# Mutating a nanobody against a Mucilaginibacter receiver domain protein

The target was a response regulator receiver domain-containing protein from Mucilaginibacter: MKKILLVDDNLDIVQIVEEVLAYEGFEVKAEMSGYGLIAIAEEYLPDLVILDYRLGDGNGGELCQQMKTCTALKHIPVIIFSAYIQPGSDLSDFGCDEVILKPFDLEVLAETVKRLLYRNAVKL

The starting binder was a 123-residue nanobody (VHH): QVQLVESGGGLAKPGGSLRLSCVATGTISKRYFMGWYRQAPGKDRELVAEIGSAGLIYYADSVKGRFTISRDDAKNAVYLQMSDLKSEDTAVYYCNILEFVSTRGEIEVYSYWGQGTRVTVSS

In silico complex, binder last:
């Protein structure tokens, strides 16, 4: 079972995303805060992480960069939820694998997760 | 069992266009990606484009702006409109379905391939 770590301080987002991904057959661990995220991820060992860019106690882009510098975690795909991408910004500034703009389509979110998790599993 | 039949390949000149079609037969869940891979002689098969059942689209960097993928769910078909063709696009093109079958606690992933259709771009 693929494991997803979700970090978003908006309870409505957490509840609906957790429900959709669980329905798709994923195990989901949700956190309302980015505090201690690296330690949480090292213990949980998720297959994918979803981070809200704007967290009440931090910045999802900085957390993503921290994960990508950690040997145990750097290979884990990261999706950033963002309300806005400023002109001139790109994904490399966050170090993430994908950015999803809010508001977002739940089926497109599920497809994005599957694409990131299973793209390398296609046997050629 | 799902079977995929490609068509539309052939010979084109640089700058030309071709439209590939792929029709799936058999029973498929509602959760799948359809797409196109290609394999040039002596190279690994590579993803060209794919489209999800909810409309998520991906293009390889080498084809962005030149190729357009679309799907017709009523016909279980996927299409690749290839424009501004280059000699580097010469390959056998394979239709692919990546199907996700969910049960509580498990996702099974199935990959189905067509036989391929040859595209040759030469001056």
């Amino acid at each position: 079972m693929k494991k997803i770590l979700l970090v978003d301080d908006n309870l409505d987002i957490v509840q609906i995303v957790e429900e959709v991904l669980a329905y798709e057959g994923f195990e989901v661990k949700a956190e309302m805060s980015g505090y201690g995220l690296i330690a949480i991820a090292e213990e949980y060992l998720p297959d994918l992480v979803i981070l809200d860019y704007r967290l009440g106690d931090g910045n999802g882009g900085e957390l993503c960069q921290q994960m990508k510098t950690c040997t145990a975690l750097k290979h884990i795909p990261v999706i950033i939820f963002s309300a806005y991408i400023q002109p001139g910004s790109d994904l490399s500034d966050f170090g993430c694998d994908e950015v999803i703009l809010k508001p977002f389509d739940l089926e497109v979110l599920a497809e994005t997760v599957k694409r990131l998790l299973y793209r390398n599993a296609v046997k050629l | 069992q799902v079977q995929l039949v490609e068509s539309g390949g052939g010979l084109a000149k640089p700058g030309g266009s071709l439209r590939l079609s792929c029709v799936a037969t058999g029973t498929i869940s509602k959760r799948y990606f359809m797409g196109w891979y290609r394999q040039a002689p002596g190279k690994d098969r590579e993803l060209v484009a794919e489209i999800g059942s909810a409309g998520l689209i991906y293009y390889a960097d080498s084809v962005k702006g030149r190729f357009t993928i679309s799907r017709d769910d009523a016909k279980n078909a996927v299409y690749l409109q290839m424009s501004d063709l280059k000699s580097e696009d010469t390959a056998v093109y394979y239709c692919n379905i990546l199907e996700f079958v969910s049960t509580r606690g498990e996702i099974e992933v199935y990959s189905y391939w067509g036989q391929g259709t040859r595209v040759t771009v030469s001056s």

The site centered on a target helix carrying acidic Glu107 and Glu111, basic Lys114 and Arg115, and uncharged Val108, Thr112 and Tyr118. It extended into the target's largely hydrophobic tail, Ala121 to Leu124, and a patch formed by Met1, Lys2 and Glu24 to Phe26. Numbering is sequential along each chain and follows no antibody scheme.

All structures and binding outcomes here were computed, and none came from an assay. Each mutant was made from the best design so far, called the baseline, and compared with it.

## Mutant 1: L56F

L56F made the binder bind the target worse in the prediction. It replaced an aliphatic side chain in CDR2 with a larger aromatic ring. Neither this mutant nor the starting nanobody could be placed reliably on the target, so contacts could not explain the difference. The starting design remained the baseline.

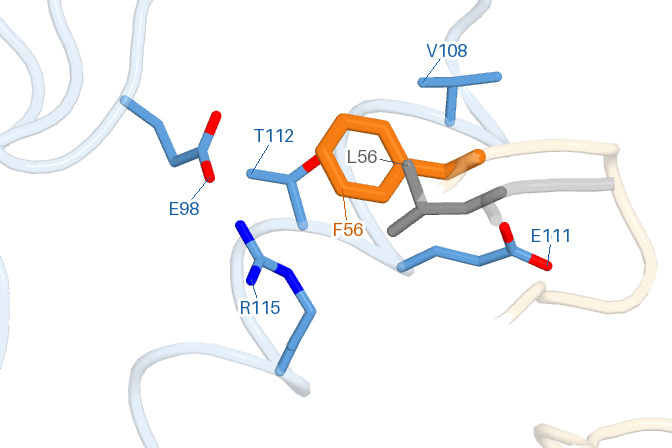
L56F with the old side chain in gray, the new one in orange, and target Glu98, Val108, Glu111, Thr112 and Arg115 in blue. Each close-up shows one of several predicted models, with close polar atoms joined by dashes; the discussion ignores those that don't recur across predictions.

## Mutant 2: F33Q and I107N

F33Q with I107N likely disfavored complex formation, according to the model. Both mutations exchanged a hydrophobic side chain for a polar amide, in CDR1 and CDR3 respectively. The binding geometry was still uncertain, and the loss could not be assigned to either position. Both were dropped.

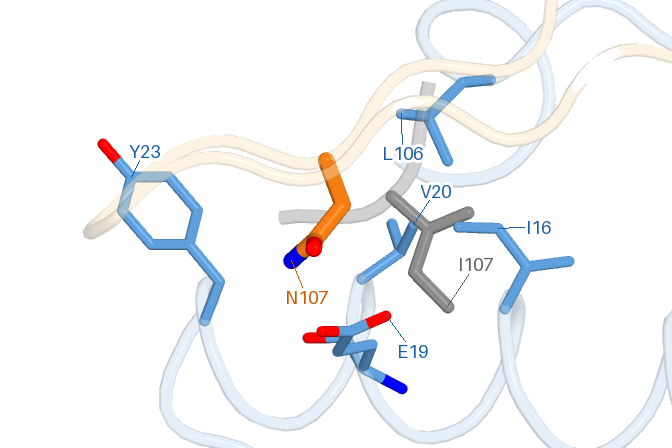
I107N, with the old binder laid onto the new pose, alongside target Ile16, Glu19, Val20, Tyr23 and Leu106.

## Mutant 3: L56T

L56T left the binder's predicted hold on the target tighter than the baseline's. With threonine in this CDR2 position, the complex took on a well-defined arrangement. Binder Thr56 packed against target Val108 and Glu111, and made both backbone and side-chain hydrogen bonds with target Glu111 and Arg115.

Threonine carries a methyl group and a hydroxyl on a short, branched side chain. That combination plausibly suited a spot where a hydrophobic residue lay beside charged ones, whereas leucine's side chain could offer only packing. L56T was carried forward.

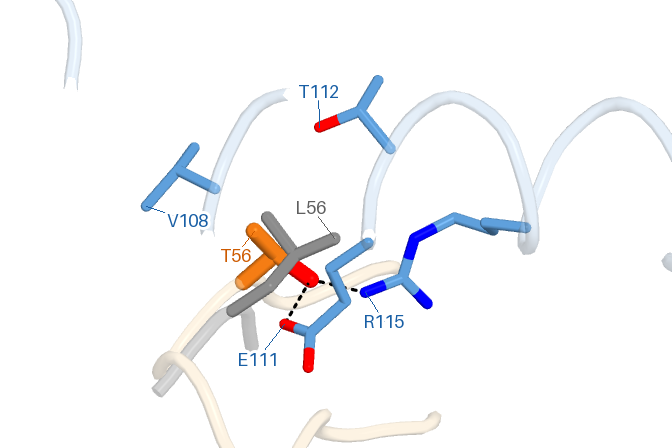
L56T shown with target Val108, Glu111, Thr112 and Arg115.

## Mutant 4: E99L

With E99L, the binder was expected to bind more tightly. Neither glutamate nor leucine at this CDR3 position kept up any contact with the target, so the gain had no direct explanation at the interface. Removing a charge may have altered the loop's preferred shape or its electrostatics. E99L joined the baseline.

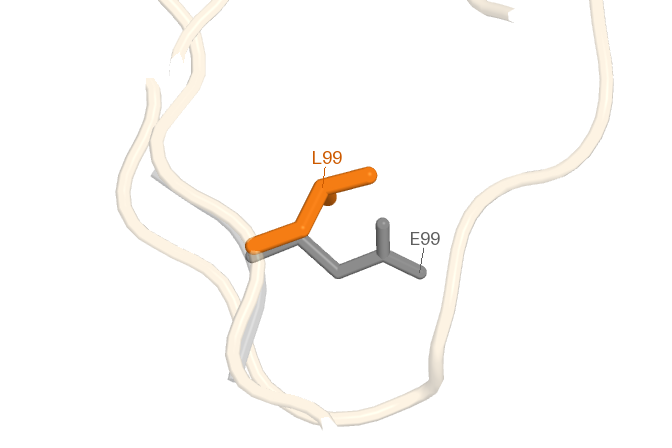
E99L, with no target residue near enough to be drawn.

## Mutant 5: S53T

S53T made little difference to predicted binding. In CDR2, binder Ser53 had both backbone and side-chain hydrogen bonding to target Glu111. Threonine kept only the backbone interaction, even though it also has a hydroxyl. This suggested that the side-chain bond was dispensable, or that its loss was offset. The baseline kept serine.

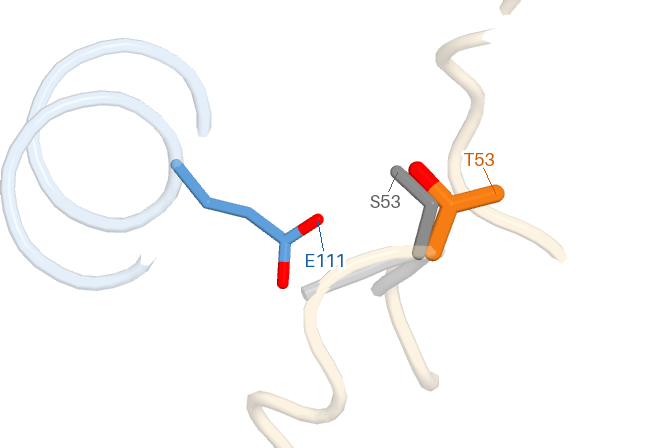
S53T beside target Glu111.

## Mutant 6: K30R and I107P

Together, K30R and I107P likely favored complex formation in the model. In CDR1, binder Lys30 had made no lasting contact, while arginine formed a salt bridge with target Glu107. In CDR3, binder Ile107 had rested against target Phe26, while proline only grazed target Glu24 and Tyr118.

Arginine's long reach and broad guanidinium group suit a carboxylate partner, and proline may have stiffened the loop enough to repay the lost packing. Neither mutation was tried alone, so the credit could not be divided. Both were carried forward.

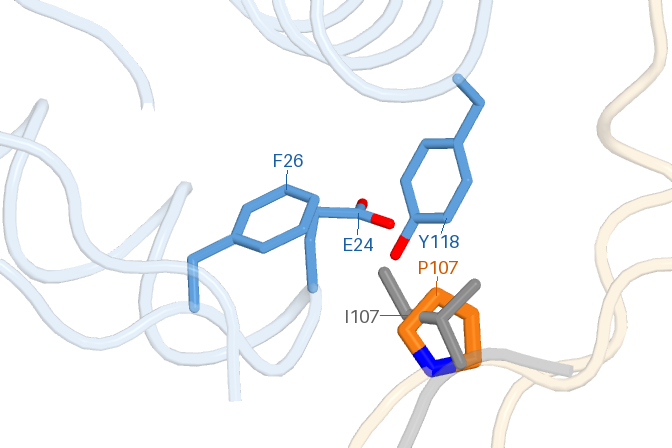
I107P shown with target Glu24, Phe26 and Tyr118.

## Mutant 7: Y32R and N96S

Y32R with N96S left the modelled hold far looser than the baseline's. Binder Tyr32 in CDR1 had brushed target Glu111, and binder Asn96 in CDR3 had brushed target Val122. Neither replacement maintained a contact. Elsewhere, binder Glu50 stopped packing against target Arg115, and binder Gly55 lost its backbone hydrogen bond to target Glu111.

So large a loss from such light contacts suggested that one or both original residues helped support the binding loops. The pair was discarded.

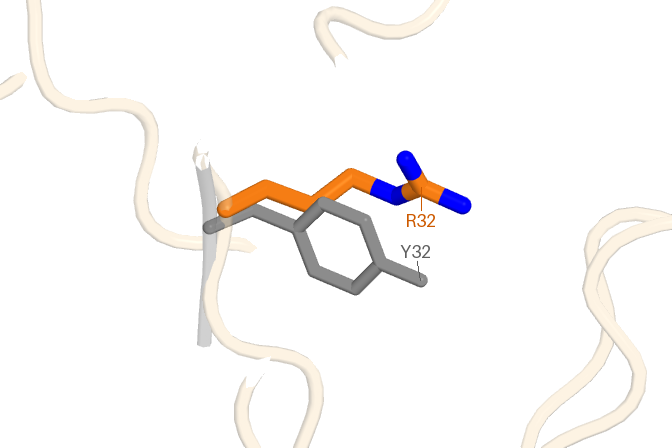
Y32R, with no target residue close enough to appear.

## Mutant 8: G55H

With G55H, the binder was expected to bind about as tightly as before. This CDR2 position made a backbone hydrogen bond to target Glu111 with either residue in place. The imidazole ring added no contact, consistent with a position that worked through its main chain and had room for a side chain. Glycine stayed.

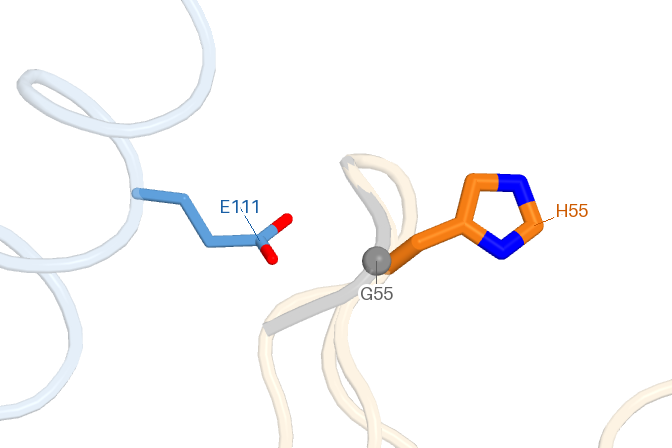
G55H beside target Glu111.

## Mutant 9: T56L and E106P

T56L with E106P made predicted binding far worse. Back at binder position 56, leucine packed against target Glu111, Thr112 and Arg115 and kept a backbone hydrogen bond to Glu111. It lacked threonine's other hydrogen bonds and its contact with target Val108. In CDR3, binder Glu106 had skimmed target Met1, Lys2 and Gly25, while proline settled against Met1. Binder Glu50 also lost its packing against target Arg115.

Losing the threonine hydroxyl was a plausible cause, given the earlier L56T result, though proline could have contributed. Neither mutation was kept.

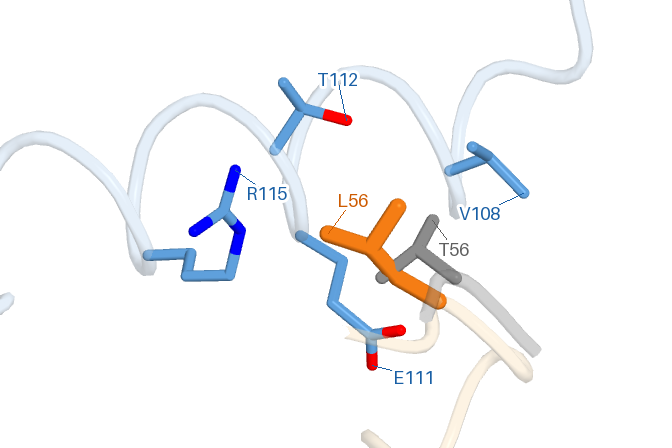
T56L shown with target Val108, Glu111, Thr112 and Arg115.

## Mutant 10: L98Y

L98Y was predicted to disfavor complex formation. Both leucine and tyrosine at this CDR3 position packed against target Val122, so the contacts did not reveal the cause. A rigid ring with a polar tip may have fitted the hydrophobic tail less comfortably than leucine, which was retained.

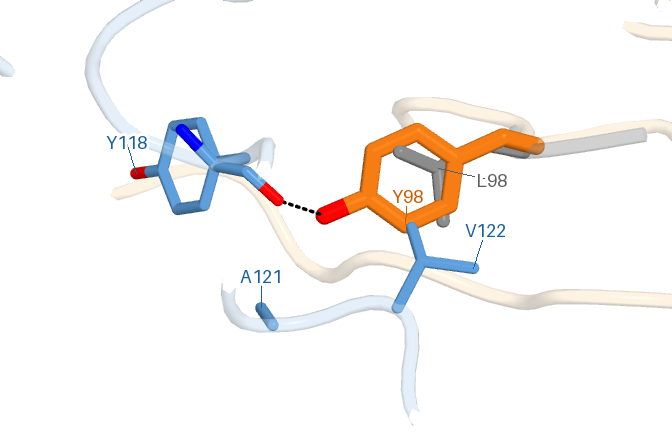
L98Y shown with target Tyr118, Ala121 and Val122.

## Mutant 11: T56G

T56G left the computed hold on the target far looser than the baseline's. Glycine preserved a backbone hydrogen bond to target Glu111 but gave up the rest of threonine's hydrogen bonding and all its packing. Binder Arg30 also lost its salt bridge to target Glu107, and binder Gly55 its backbone bond to target Glu111.

Removing the side chain probably cost both direct contacts and the conformational restraint that kept CDR2 aligned with the helix. Threonine stayed.

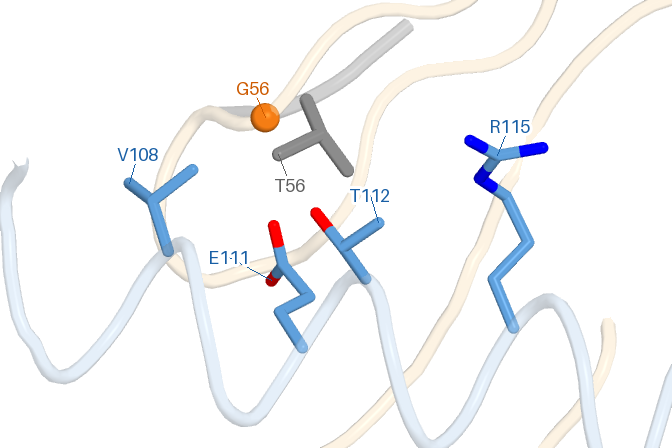
T56G alongside target Val108, Glu111, Thr112 and Arg115.

## Mutant 12: Y32Q

With Y32Q, the binder was expected to bind less tightly. Glutamine touched target Glu111 as lightly as tyrosine had, and the differences appeared elsewhere. Binder Pro107 gained packing against target Phe26, but binder Arg30 lost its salt bridge to target Glu107 and binder Glu50 its packing against target Arg115.

As in the mutant containing Y32R, other binder residues lost contacts, suggesting that the aromatic ring helped position them. Y32Q was dropped.

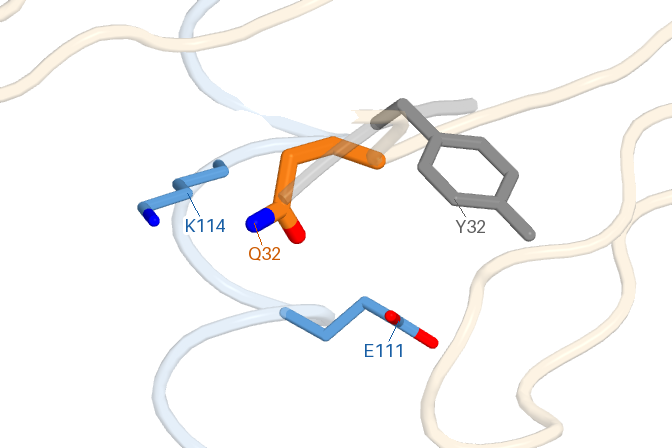
Y32Q shown with target Glu111 and Lys114.

## Mutant 13: Y58L

Y58L made the nanobody a better binder in the prediction. In CDR2, binder Tyr58 had lain against target Arg115 and Arg119, whereas leucine contacted only Arg115. Binder Leu98 gained packing against target Ala121, while binder Glu50 lost its packing against target Arg115.

Leucine can sit along the aliphatic part of an arginine, and its smaller size may have let the binder settle better against the target's tail. The mixed contact changes did not establish that explanation. Y58L was carried forward.

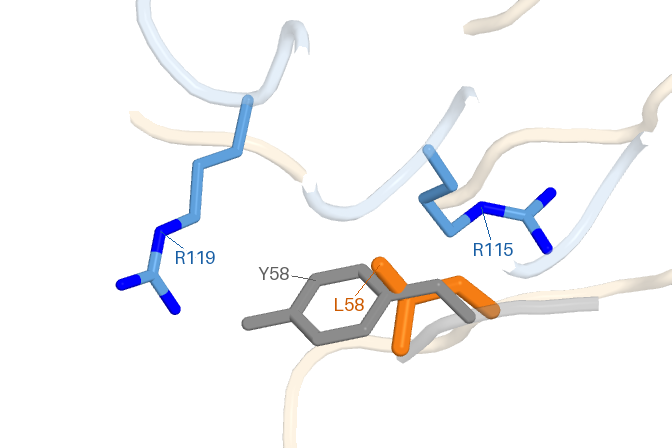
Y58L beside target Arg115 and Arg119.

## Mutant 14: S102V

S102V likely left complex formation about the same, by the model's estimate. Binder Ser102 in CDR3 had no persistent partner, and valine made only glancing contact with target Tyr23. Binder Glu106 lost its packing against target Lys2 and its hydrogen bond to target Tyr118, with no clear net cost. The baseline was unchanged.

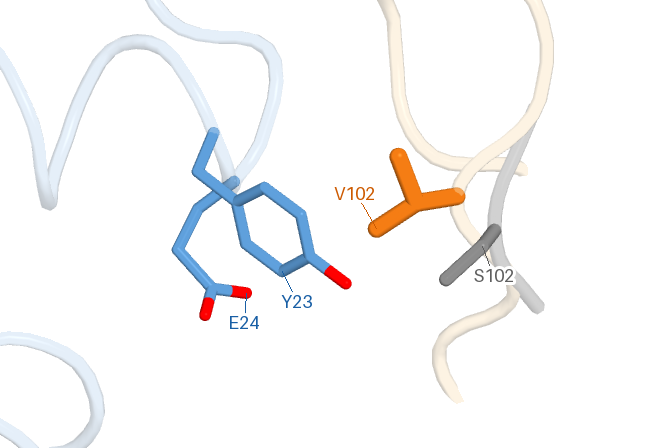
S102V shown with target Tyr23 and Glu24.

## Mutant 15: E106P

E106P alone left the predicted hold looser than the baseline's. In this background, binder Glu106 packed against target Lys2 and hydrogen bonded to target Tyr118. Proline traded those interactions for packing against target Met1. Binder Glu50 regained packing against target Arg115, but binder Arg31 lost a salt bridge to target Glu107.

Because S102V had shed the same glutamate contacts without a clear penalty, proline's backbone restriction or the lost salt bridge may have mattered more. Glutamate was kept.

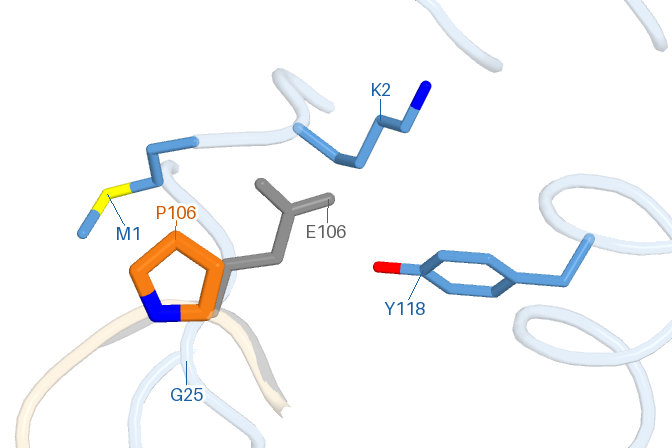
E106P alongside target Met1, Lys2, Gly25 and Tyr118.

## Mutant 16: E50S

With E50S, the binder was expected to bind less tightly. Although its packing had come and gone, binder Glu50 in CDR2 formed a salt bridge with target Arg115 in the baseline. Serine replaced that with a hydrogen bond. A short, neutral side chain was probably a poorer partner for arginine than a carboxylate, and the mutation was dropped.

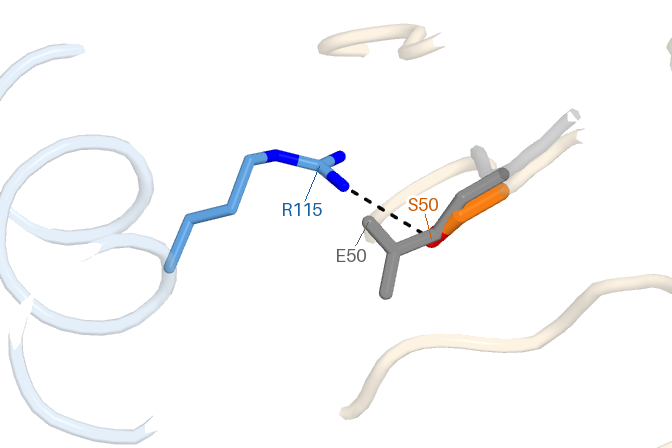
E50S beside target Arg115.

## Mutant 17: T56Q

T56Q made computed binding far worse. Binder Thr56 had tied together target Val108, Glu111 and Arg115, but with glutamine the nanobody no longer had a dependable placement. Glutamine can form hydrogen bonds, so polarity alone seemed insufficient. Read with the leucine, phenylalanine and glycine variants, this pointed to a need for both compact shape and a polar group near the backbone. Threonine stayed.

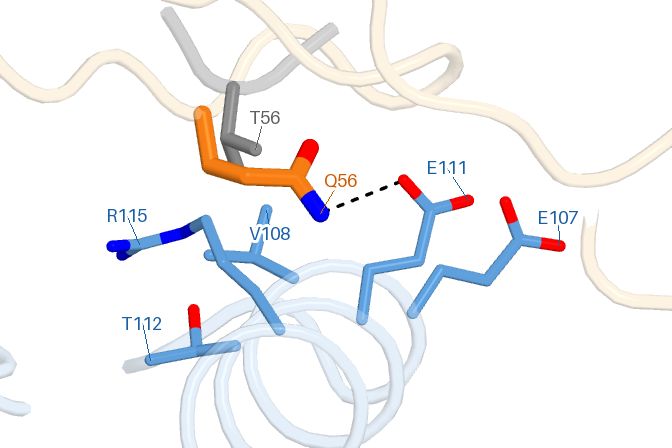
T56Q shown with target Glu107, Val108, Glu111, Thr112 and Arg115.

## Mutant 18: R30Y and A54T

R30Y with A54T was predicted to strongly disfavor complex formation. Binder Arg30 by now only grazed target Glu107, and tyrosine found no stable contact. In CDR2, binder Thr54 kept alanine's packing against target Glu107 and Glu111 and its backbone bond to Glu111, and added a side-chain hydrogen bond there.

However, binder Gly55 lost its backbone bond to target Glu111, binder Leu98 its packing against target Ala121, and binder Glu106 its packing against target Lys2. Either mutation could have shifted the binder enough to outweigh the added bond. Neither was kept.

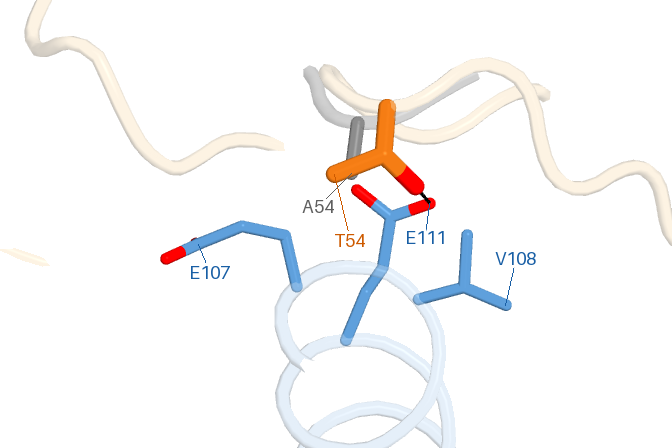
A54T shown with target Glu107, Val108 and Glu111.

## The final design

The best design overall was mutant 13, carrying K30R, L56T, Y58L, E99L and I107P. It was predicted to bind far better than the start, with a confidently modelled interface.

Its sequence was: QVQLVESGGGLAKPGGSLRLSCVATGTISRRYFMGWYRQAPGKDRELVAEIGSAGTILYADSVKGRFTISRDDAKNAVYLQMSDLKSEDTAVYYCNILLFVSTRGEPEVYSYWGQGTRVTVSS

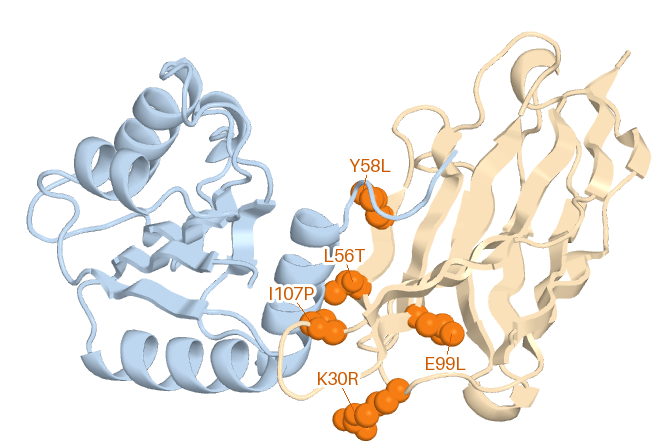
The whole final complex, with the target in pale blue, the binder in pale orange, and side chains that differ from the start as orange spheres.

## What this target wants from a binder

The predictions favored a CDR2 fitted closely around target Glu111 and Arg115. Binder residues 53 to 56 all made backbone hydrogen bonds with that glutamate, and threonine was the clear preference among the residues tried at 56. Against the arginine, the binder did better with an acidic residue at 50 and with leucine rather than tyrosine at 58.

Hydrophobic contacts covered the target's tail. Binder Leu98, preferred over tyrosine, packed against target Ala121 and Val122. Binder framework residues Tyr37 and Trp113 met target Val122 and Leu124, with binder Asn96 and Arg45 also lining the tail. Along the helix, binder Phe33 lay against target Glu111, Lys114 and Arg115, and binder Phe100 and Val109 against target Tyr118. Binder Arg31 formed salt bridges with target Glu24 and Glu107, despite the like charge of nearby target Lys114. Of these binder positions, only 98 was mutated alone, so the other roles rested on the modelled structure.

The predictions also favored keeping binder Tyr32 and Leu99, despite their scant or absent contacts, and the combination of binder Arg30 and Pro107. They argued against enlarging or removing the side chain at binder position 56, neutralizing 50 with serine, or placing proline at 106, and against the Y32R/N96S and R30Y/A54T pairs. An extra local contact was no assurance of better predicted binding when contacts elsewhere were lost.